# Nanobody Design Against a Hyphomonas Toxin: Worked Problems

The target is Toxin, a protein from Hyphomonas; the sequence shown may be one domain of it.

Target sequence: MNIDFSREAEADIAAINRNGIRLFGVQQAQKYATEMAEAFRFIAEYPLASPVRNELDRPVRVRLFGSHVILYEIREEVALILRIRHGHEDWSAD

Starting nanobody, numbered sequentially from its first residue: EVQLVESGGGVVQPGGSLRLSCVASRITFGLFLMAWYRQTPGNQRDWLATILRSGDSIYADSVKGRFTVSRDNAKNTVYLQMNSLRPEDTALYYCRDLLSPYWGQGTLVTVSS

Backbone model:
């Protein structure tokens, strides 16, 4: 399945990279970015494997990765990555 | 599938500059997570820089301040501007879409006096 990113998801990736550099350095931040890309490839290959969260206003799928949560939905033949939030954040308001 | 073509390599003297290009074709997703690597014979590919579709970027310590990654989304192209080149920068340079398992052919940079 093809994969795409919302503008908000792109901003989330940028913030994760900046925070990772600040807290852990560039080598660790790049390692985390590579692992995150592997999670996106998994979603593209197995888009139905991740559970749907029914408590949200719309049916979005949730995949855990590291300390983050990837929110995505399926539109026809595209897995659209909506947000990437830290695991303790309240992302239900988005 | 994504096809990536690197170009702009050549022979340059120490202290010189080169600009590498990476043109992507057959792109369905855009170039969301693009990276530059380099490789010398017998060694693993070394990561140099990563750039997001937004232009936000990070660099390996070995090239920070000397190399700048940039992109032109209208042309599906990513660039690596290399300044203050050293003989240690002699390598085969690759761009990569991190969402793809494929590597291109690379472009050779030789820094010699």
């Amino acid at each position: 399945m093809n994969i795409d990113f919302s503008r908000e998801a792109e901003a989330d990736i940028a913030a994760i990279n900046r925070n990772g550099i600040r807290l852990f350095g560039v080598q660790q931040a790049q390692k985390y970015a590579t692992e995150m890309a592997e999670a996106f490839r998994f979603i593209a290959e197995y888009p139905l494997a991740s559970p749907v969260r029914n408590e949200l206003d719309r049916p979005v799928r949730v995949r855990l990765f590291g300390s983050h949560v990837i929110l995505y939905e399926i539109r026809e033949e595209v897995a659209l990555i909506l947000r990437i939030r830290h695991g303790h954040e309240d992302w239900s308001a988005d | 599938e994504v096809q990536l073509v690197e170009s702009g390599g050549g022979v340059v003297q120490p202290g010189g500059s080169l600009r590498l290009s990476c043109v992507a074709s057959r792109i369905t997703f855009g170039l969301f997570l693009m990276a530059w690597y380099r490789q010398t014979p017998g060694n693993q590919r070394d990561w140099l820089a990563t750039i997001l579709r937004s232009g936000d970027s990070i660099y390996a310590d070995s090239v920070k301040g000397r190399f700048t990654v940039s992109r032109d989304n209208a042309k599906n192209t990513v660039y690596l501007q290399m300044n203050s080149l050293r003989p240690e920068d002699t390598a085969l340079y690759y761009c990569r879409d991190l969402l793809s398992p494929y590597w291109g052919q690379g472009t050779l940079v030789t820094v010699s006096s």

Every structure and every binding outcome below is computed from modelled interfaces; none has been measured in a laboratory.

## 1. L52R/I58M

Problem: Do the mutations L52R/I58M hurt the binder's binding?

Solution: Yes, the variant is predicted to bind worse than the incumbent, the best design so far, which here is the starting nanobody. Both residues sit in the second CDR loop. In the incumbent, the binder's L52 rests against the target's I13 and A14, while I58 covers the target's I21 and Q30. The variant's own pose is too uncertain to show what replaces those contacts. A likely factor is the charge that R52 brings to an apolar spot, but the two mutations are not separated here. The incumbent stays.

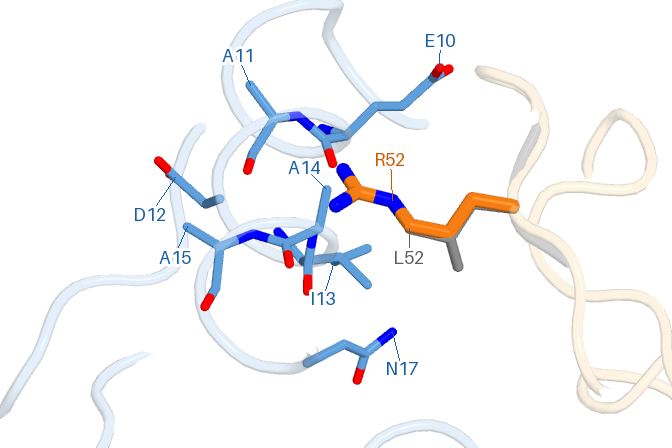
L52R, with the old side chain in gray, the new one in orange and target residues including E10, I13, A14 and N17 in blue, the variant being laid onto the earlier design's pose. In every panel, a dashed line is a polar contact in that particular model; some don't hold up in repeat predictions, and the text doesn't count them.

## 2. I58R

Problem: Explain how I58R changes binding to the target.

Solution: It is predicted to erode binding badly. The binder's I58 packs against the target's I21 and Q30, and this single mutation swaps its greasy side chain for a long, charged one. The model does not settle on a reliable placement for R58, so its new contacts are unknown. The probable reason for the large loss is that a positive charge is poorly suited to a site lined by isoleucine. The starting nanobody remains the incumbent.

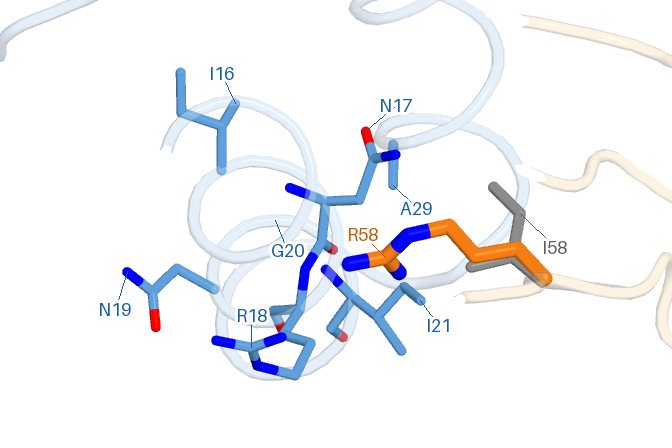
I58R, laid onto the earlier design's pose, with target residues including N17, R18, I21 and A29.

## 3. R53N/P101W

Problem: Is the R53N/P101W variant worth synthesizing if my goal is tighter binding?

Solution: No, it probably binds worse, according to the prediction. In the incumbent, the second-loop residue R53 forms a salt bridge with the target's E10. Asparagine has no charge, so it cannot keep that bridge, which plausibly accounts for some of the loss. P101, in the third CDR loop, only grazes the target's R41, and the effect of the bulky tryptophan there cannot be read from an unreliable pose. The variant does not divide the blame between the two mutations, and neither is carried forward.

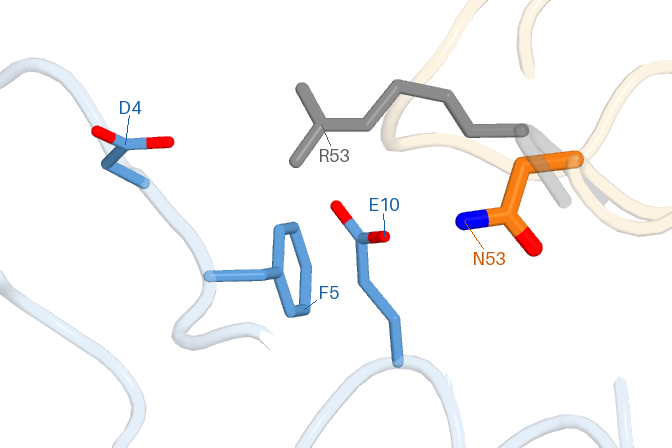
R53N, with the target's D4, F5 and E10.

## 4. T28D/T50L

Problem: Say whether T28D/T50L raises binding.

Solution: It doesn't; the prediction is that it lowers it. T28, in the first CDR loop, sits against the target's N2, and T50, in the second, hydrogen-bonds to the target's Q30. Leucine's side chain cannot form a hydrogen bond, so the loss of that link to Q30 is a reasonable suspect. D28 may matter too, and the variant's uncertain pose cannot tell the two apart. The starting nanobody is still the incumbent.

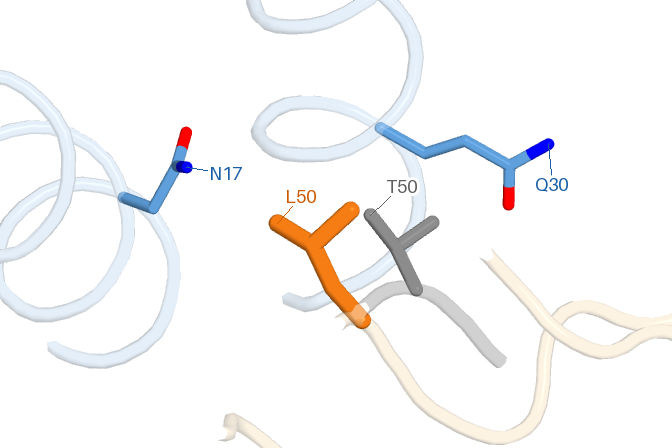
T50L, with the target's N17 and Q30.

## 5. Y59Q

Problem: Does the Y59Q variant lose affinity for the target?

Solution: Yes, some affinity is predicted to be lost. Y59 lies at the end of the second CDR loop, where it makes only slight contact with the target's V26. Such a small contact does not explain the drop, and Q59 has no dependable modelled position to add a clue. What is certain is that the mutation trades an aromatic ring for a smaller polar side chain. The incumbent is unchanged.

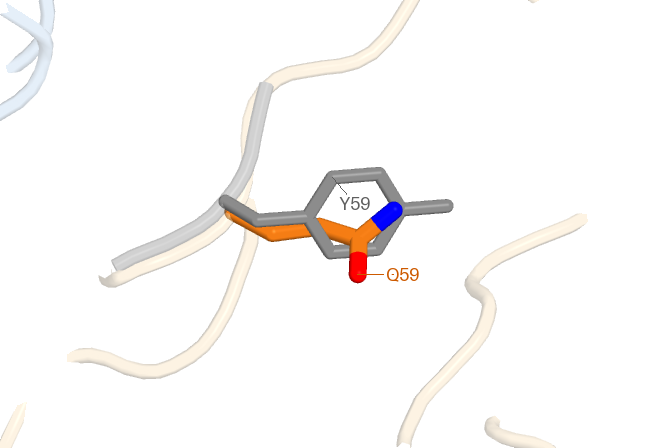
Y59Q, where no target residue is close enough to be drawn.

## 6. Y59E

Problem: Should Y59E be avoided?

Solution: Yes, predicted binding drops. The position is the same as in the previous problem, with the incumbent's tyrosine just reaching the target's V26. Glutamate, like glutamine, removes the ring, and it also adds a negative charge. Both replacements come out worse, so a polar side chain may simply be a poor neighbor for V26, though the contact is too slight to make this more than a guess. Y59 is kept.

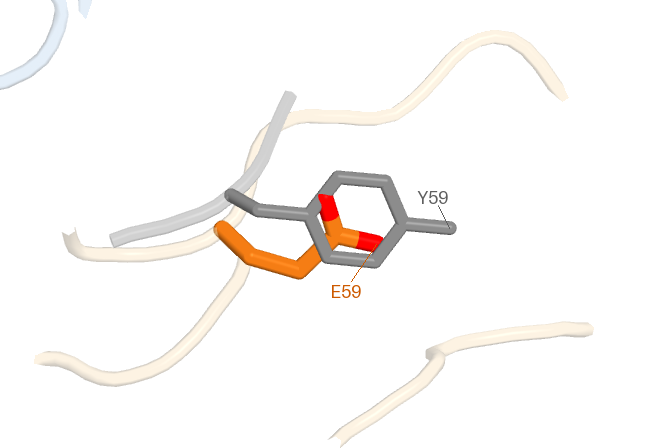
Y59E, where no target residue is close enough to be drawn.

## 7. L99V/P101A

Problem: Does L99V/P101A hurt the binder's binding?

Solution: No, it helps, and by a large margin in the prediction. Both residues are in the third CDR loop. The incumbent's L99 packs on the target's F5, A37 and F40. V99 gives up F5 but keeps A37 and F40, adds contact with the target's R41, and hydrogen-bonds to R41 through its own backbone. A101 still only brushes R41, as P101 did. Elsewhere, the binder's R96 no longer sits close to the like-charged R41, and the framework residue W47 gains the target's Q27. Less repulsion at R41 may contribute, but the two mutations share the credit. Both are carried forward in the new incumbent.

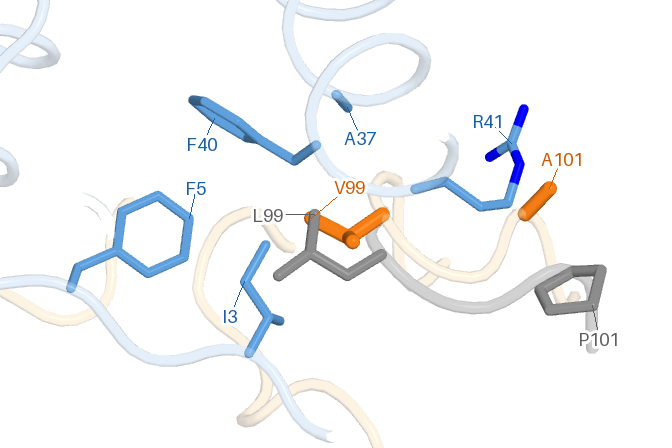
L99V/P101A, with the target's I3, F5, A37, F40 and R41.

## 8. L33R/R53F

Problem: Explain how L33R/R53F changes binding to the target.

Solution: It is predicted to weaken binding severely. In the incumbent, L33 of the first CDR loop packs on the target's A37 and F40, while R53 forms salt bridges with the target's D4 and E10. The variant places a charge where the contacts are apolar and removes one where the partners are acidic. That double mismatch is the likely reason for the loss, although the pose is not trustworthy and the share of each mutation is unknown. The incumbent keeps L33 and R53.

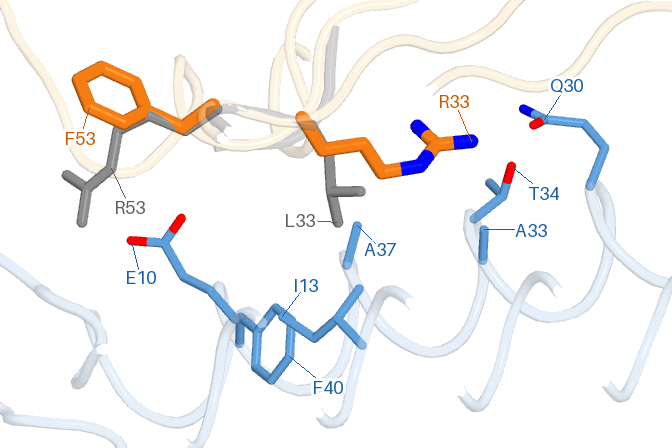
L33R/R53F, laid onto the earlier design's pose, with target residues including E10, A33, A37 and F40.

## 9. F32W/D56Y

Problem: Is the F32W/D56Y variant worth synthesizing if my goal is tighter binding?

Solution: Probably not; predicted binding looks about the same. In the first CDR loop, F32 touches the target's I3, D4 and F5, and W32 holds D4 and F5 while exchanging I3 for E10. In the second, Y56 still packs on the target's A14 but loses D56's salt bridge with the target's R18. The binder's L33 also loses A37, and R53 its bridge to E10. One aromatic ring replacing another may soften these losses, but the contacts alone do not explain a level result. Neither mutation is adopted.

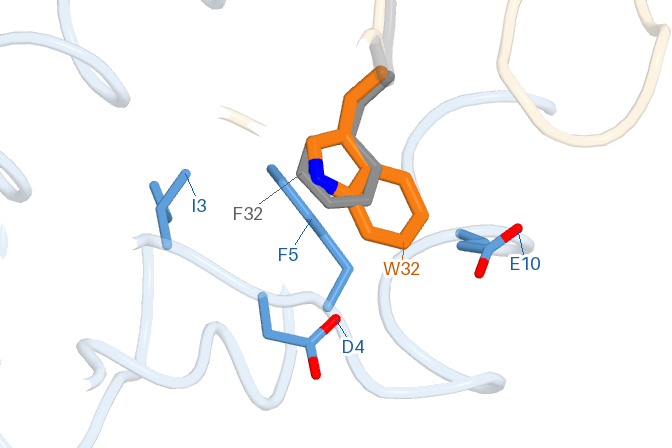
F32W, with the target's I3, D4, F5 and E10.

## 10. G30R/I58M

Problem: Say whether G30R/I58M raises binding.

Solution: It does, according to the prediction. Position 30, in the first CDR loop, makes no steady contact with the target before or after the change. At position 58, isoleucine covers the target's I21 and Q30, and methionine keeps both while also reaching V26 and A29. The binder's F32 gains E10, and W47 loses Q27. Methionine's longer, still apolar side chain offers a sensible explanation, though a contribution from R30 cannot be excluded. Both mutations join the incumbent.

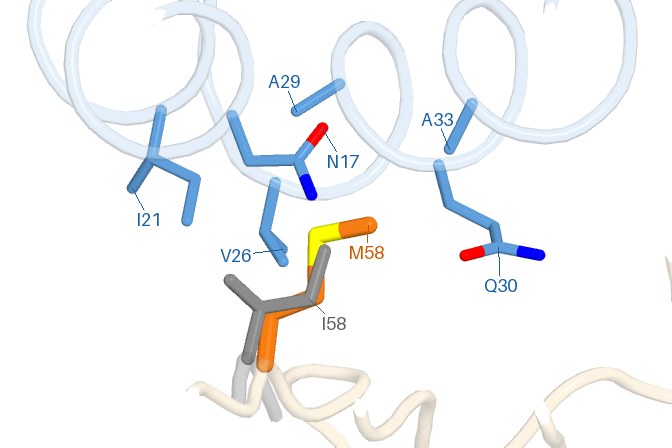
I58M, with target residues including N17, I21, V26, A29 and Q30.

## 11. D56N/M58K

Problem: Does the D56N/M58K variant lose affinity for the target?

Solution: Yes, a great deal of affinity is predicted to be lost. The incumbent's D56 forms a salt bridge with the target's R18, and M58 packs on the target's I21, V26, A29 and Q30. Asparagine lacks the charge needed for the bridge, and lysine puts a charge into a largely apolar site. Either change could do harm, and with no firm pose for the variant the two cannot be weighed separately. D56 and M58 both stay.

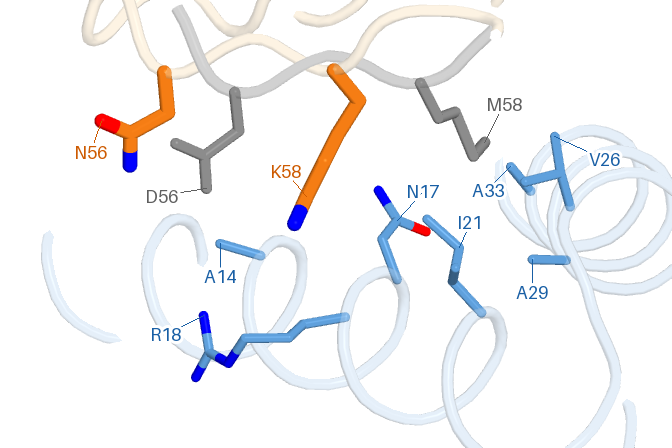
D56N/M58K, with target residues including A14, R18, I21, V26 and A29.

## 12. T50Y

Problem: Should T50Y be avoided?

Solution: Yes, the model expects binding to drop. The incumbent's T50 hydrogen-bonds to the target's Q30. Y50 bonds to the target's N17 instead, and packs on N17 and A33. The binder's W47 loses its own hydrogen bond to Q30 as well. Tyrosine is much larger than threonine, so its bulk may be what disturbs the arrangement around Q30, and the new contacts do not make up for it. The incumbent retains T50.

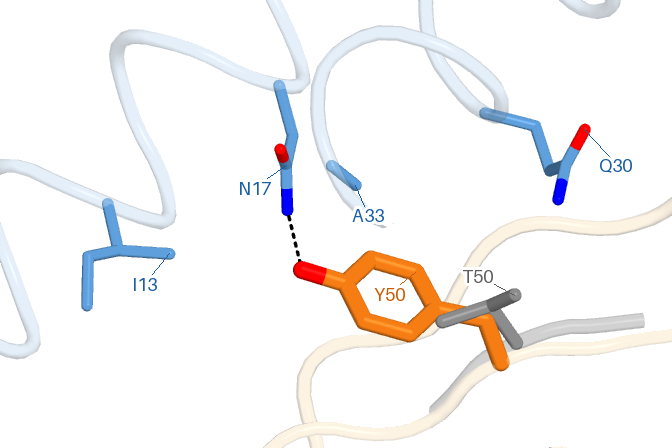
T50Y, with the target's I13, N17, Q30 and A33.

## 13. T50S/L52M

Problem: Does T50S/L52M hurt the binder's binding?

Solution: No, predicted binding is essentially unchanged. S50 keeps the hydrogen bond to the target's Q30, and M52 stays on the target's I13 and A14 while adding E10. Against that, the binder's F32 loses E10 and M58 loses V26. Both replacements resemble the originals, a small hydroxyl for a small hydroxyl and an apolar chain for an apolar chain, which probably explains the flat result. The incumbent stands as it was.

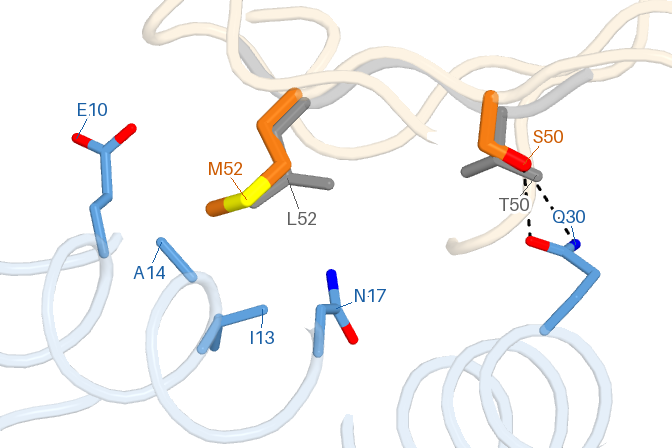
T50S/L52M, with the target's E10, I13, A14, N17 and Q30.

## 14. F29S/L98D

Problem: Explain how F29S/L98D changes binding to the target.

Solution: It leaves predicted binding about as it is. In the first CDR loop, F29 packs on the target's I3, and S29 finds no steady partner. In the third, L98 only skims the target's Q30, A37 and R41, whereas D98 makes a backbone hydrogen bond to R41. A101 also gains contact with R41, but R96 again sits near that like charge, W47 and T50 lose their hydrogen bonds to Q30, and M58 loses V26. Gains and losses may offset one another, though the contacts do not prove it. Neither mutation is kept.

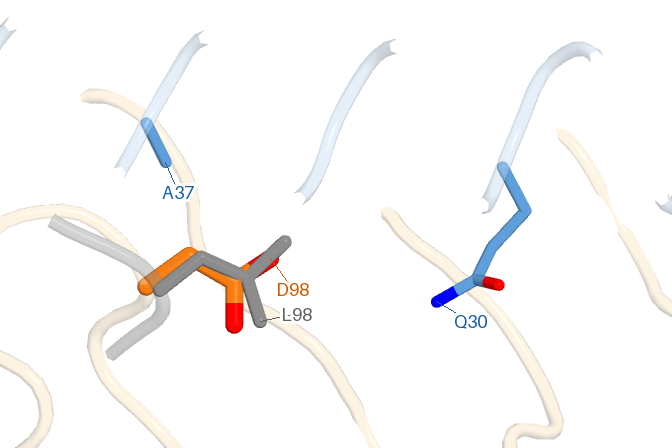
L98D, with the target's Q30 and A37.

## 15. L33M

Problem: Is the L33M variant worth synthesizing if my goal is tighter binding?

Solution: Yes, likely worth it, since the model predicts better binding. The incumbent's L33 packs on the target's A37 and F40. M33 holds both and adds the target's A33. This mutation is tested alone, so the gain belongs to it. Methionine is apolar like leucine but longer and more flexible, which probably helps it cover more of this surface. L33M enters the incumbent.

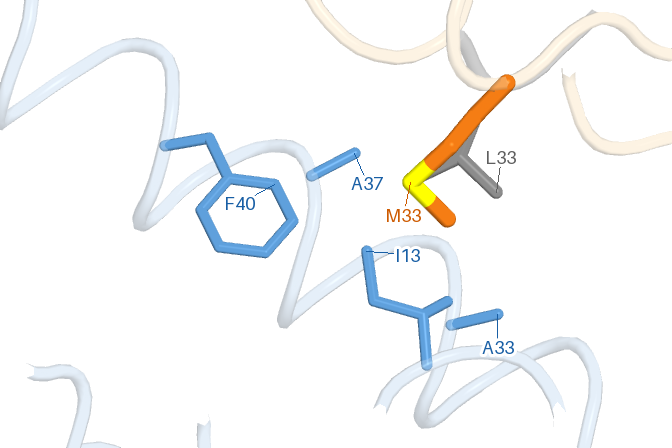
L33M, with the target's I13, A33, A37 and F40.

## 16. Y59M/S100Q

Problem: Say whether Y59M/S100Q raises binding.

Solution: It doesn't; predicted binding is flat. M59 touches the target's V26 as lightly as Y59 did, and Q100, in the third CDR loop, adds only a faint contact with the target's I3 to the one S100 has with R41. The binder's T28 gains hydrogen bonds to the target's N2, while F29 loses I3 and M33 loses A37. With little change at the mutated positions themselves, a level outcome is unsurprising. The incumbent is not replaced.

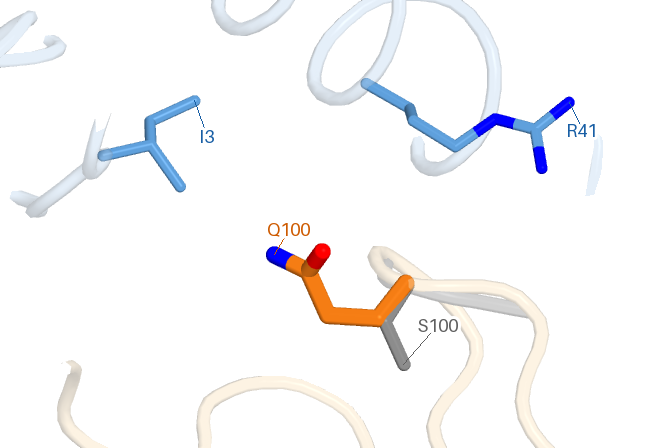
S100Q, with the target's I3 and R41.

## The best design

The best design carries G30R, L33M, I58M, L99V and P101A, and is predicted to bind far better than the starting nanobody.

Final sequence: EVQLVESGGGVVQPGGSLRLSCVASRITFRLFMMAWYRQTPGNQRDWLATILRSGDSMYADSVKGRFTVSRDNAKNTVYLQMNSLRPEDTALYYCRDLVSAYWGQGTLVTVSS

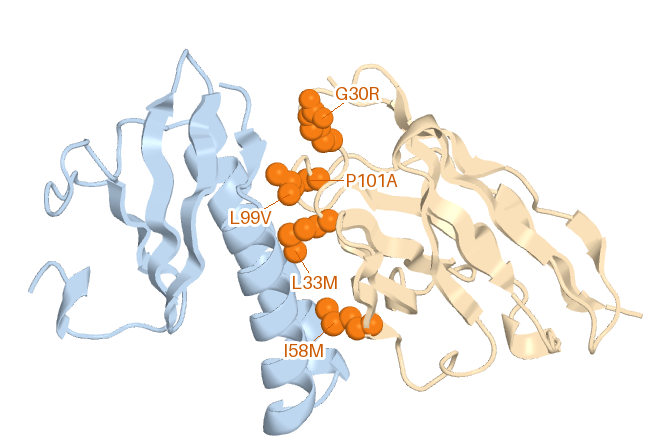
The whole final complex, with the target in pale blue, the binder in pale orange and the side chains that differ from the start as orange spheres.

## What this target wants from a binder

The predictions favor apolar side chains at binder positions 33, 52 and 58, which face the target's A33, A37 and F40, its I13 and A14, and its I21, V26 and A29. Methionine does well at 33 and, alongside G30R, at 58. Arginine at 58 is costly on its own, and the other charged replacements at these three positions also fare worse, though always with a second mutation.

Position 53 appears to want a positive charge for the target's D4 and E10. Position 50 favors a small side chain with a hydroxyl that can reach Q30; tyrosine is predicted to be worse. An acid at 56 can pair with R18, but its value is uncertain, because a variant without it holds level. Position 59 tolerates methionine, beside S100Q, better than glutamine or glutamate.

In the third CDR loop, valine at 99 with alanine at 101 is favored as a pair, near the target's F40 and R41. Around R41, it seems prudent to avoid adding positive charge. Aromatic residues at 29 and 32 make contacts, yet their replacements leave predicted binding flat in paired variants, so these positions look more forgiving.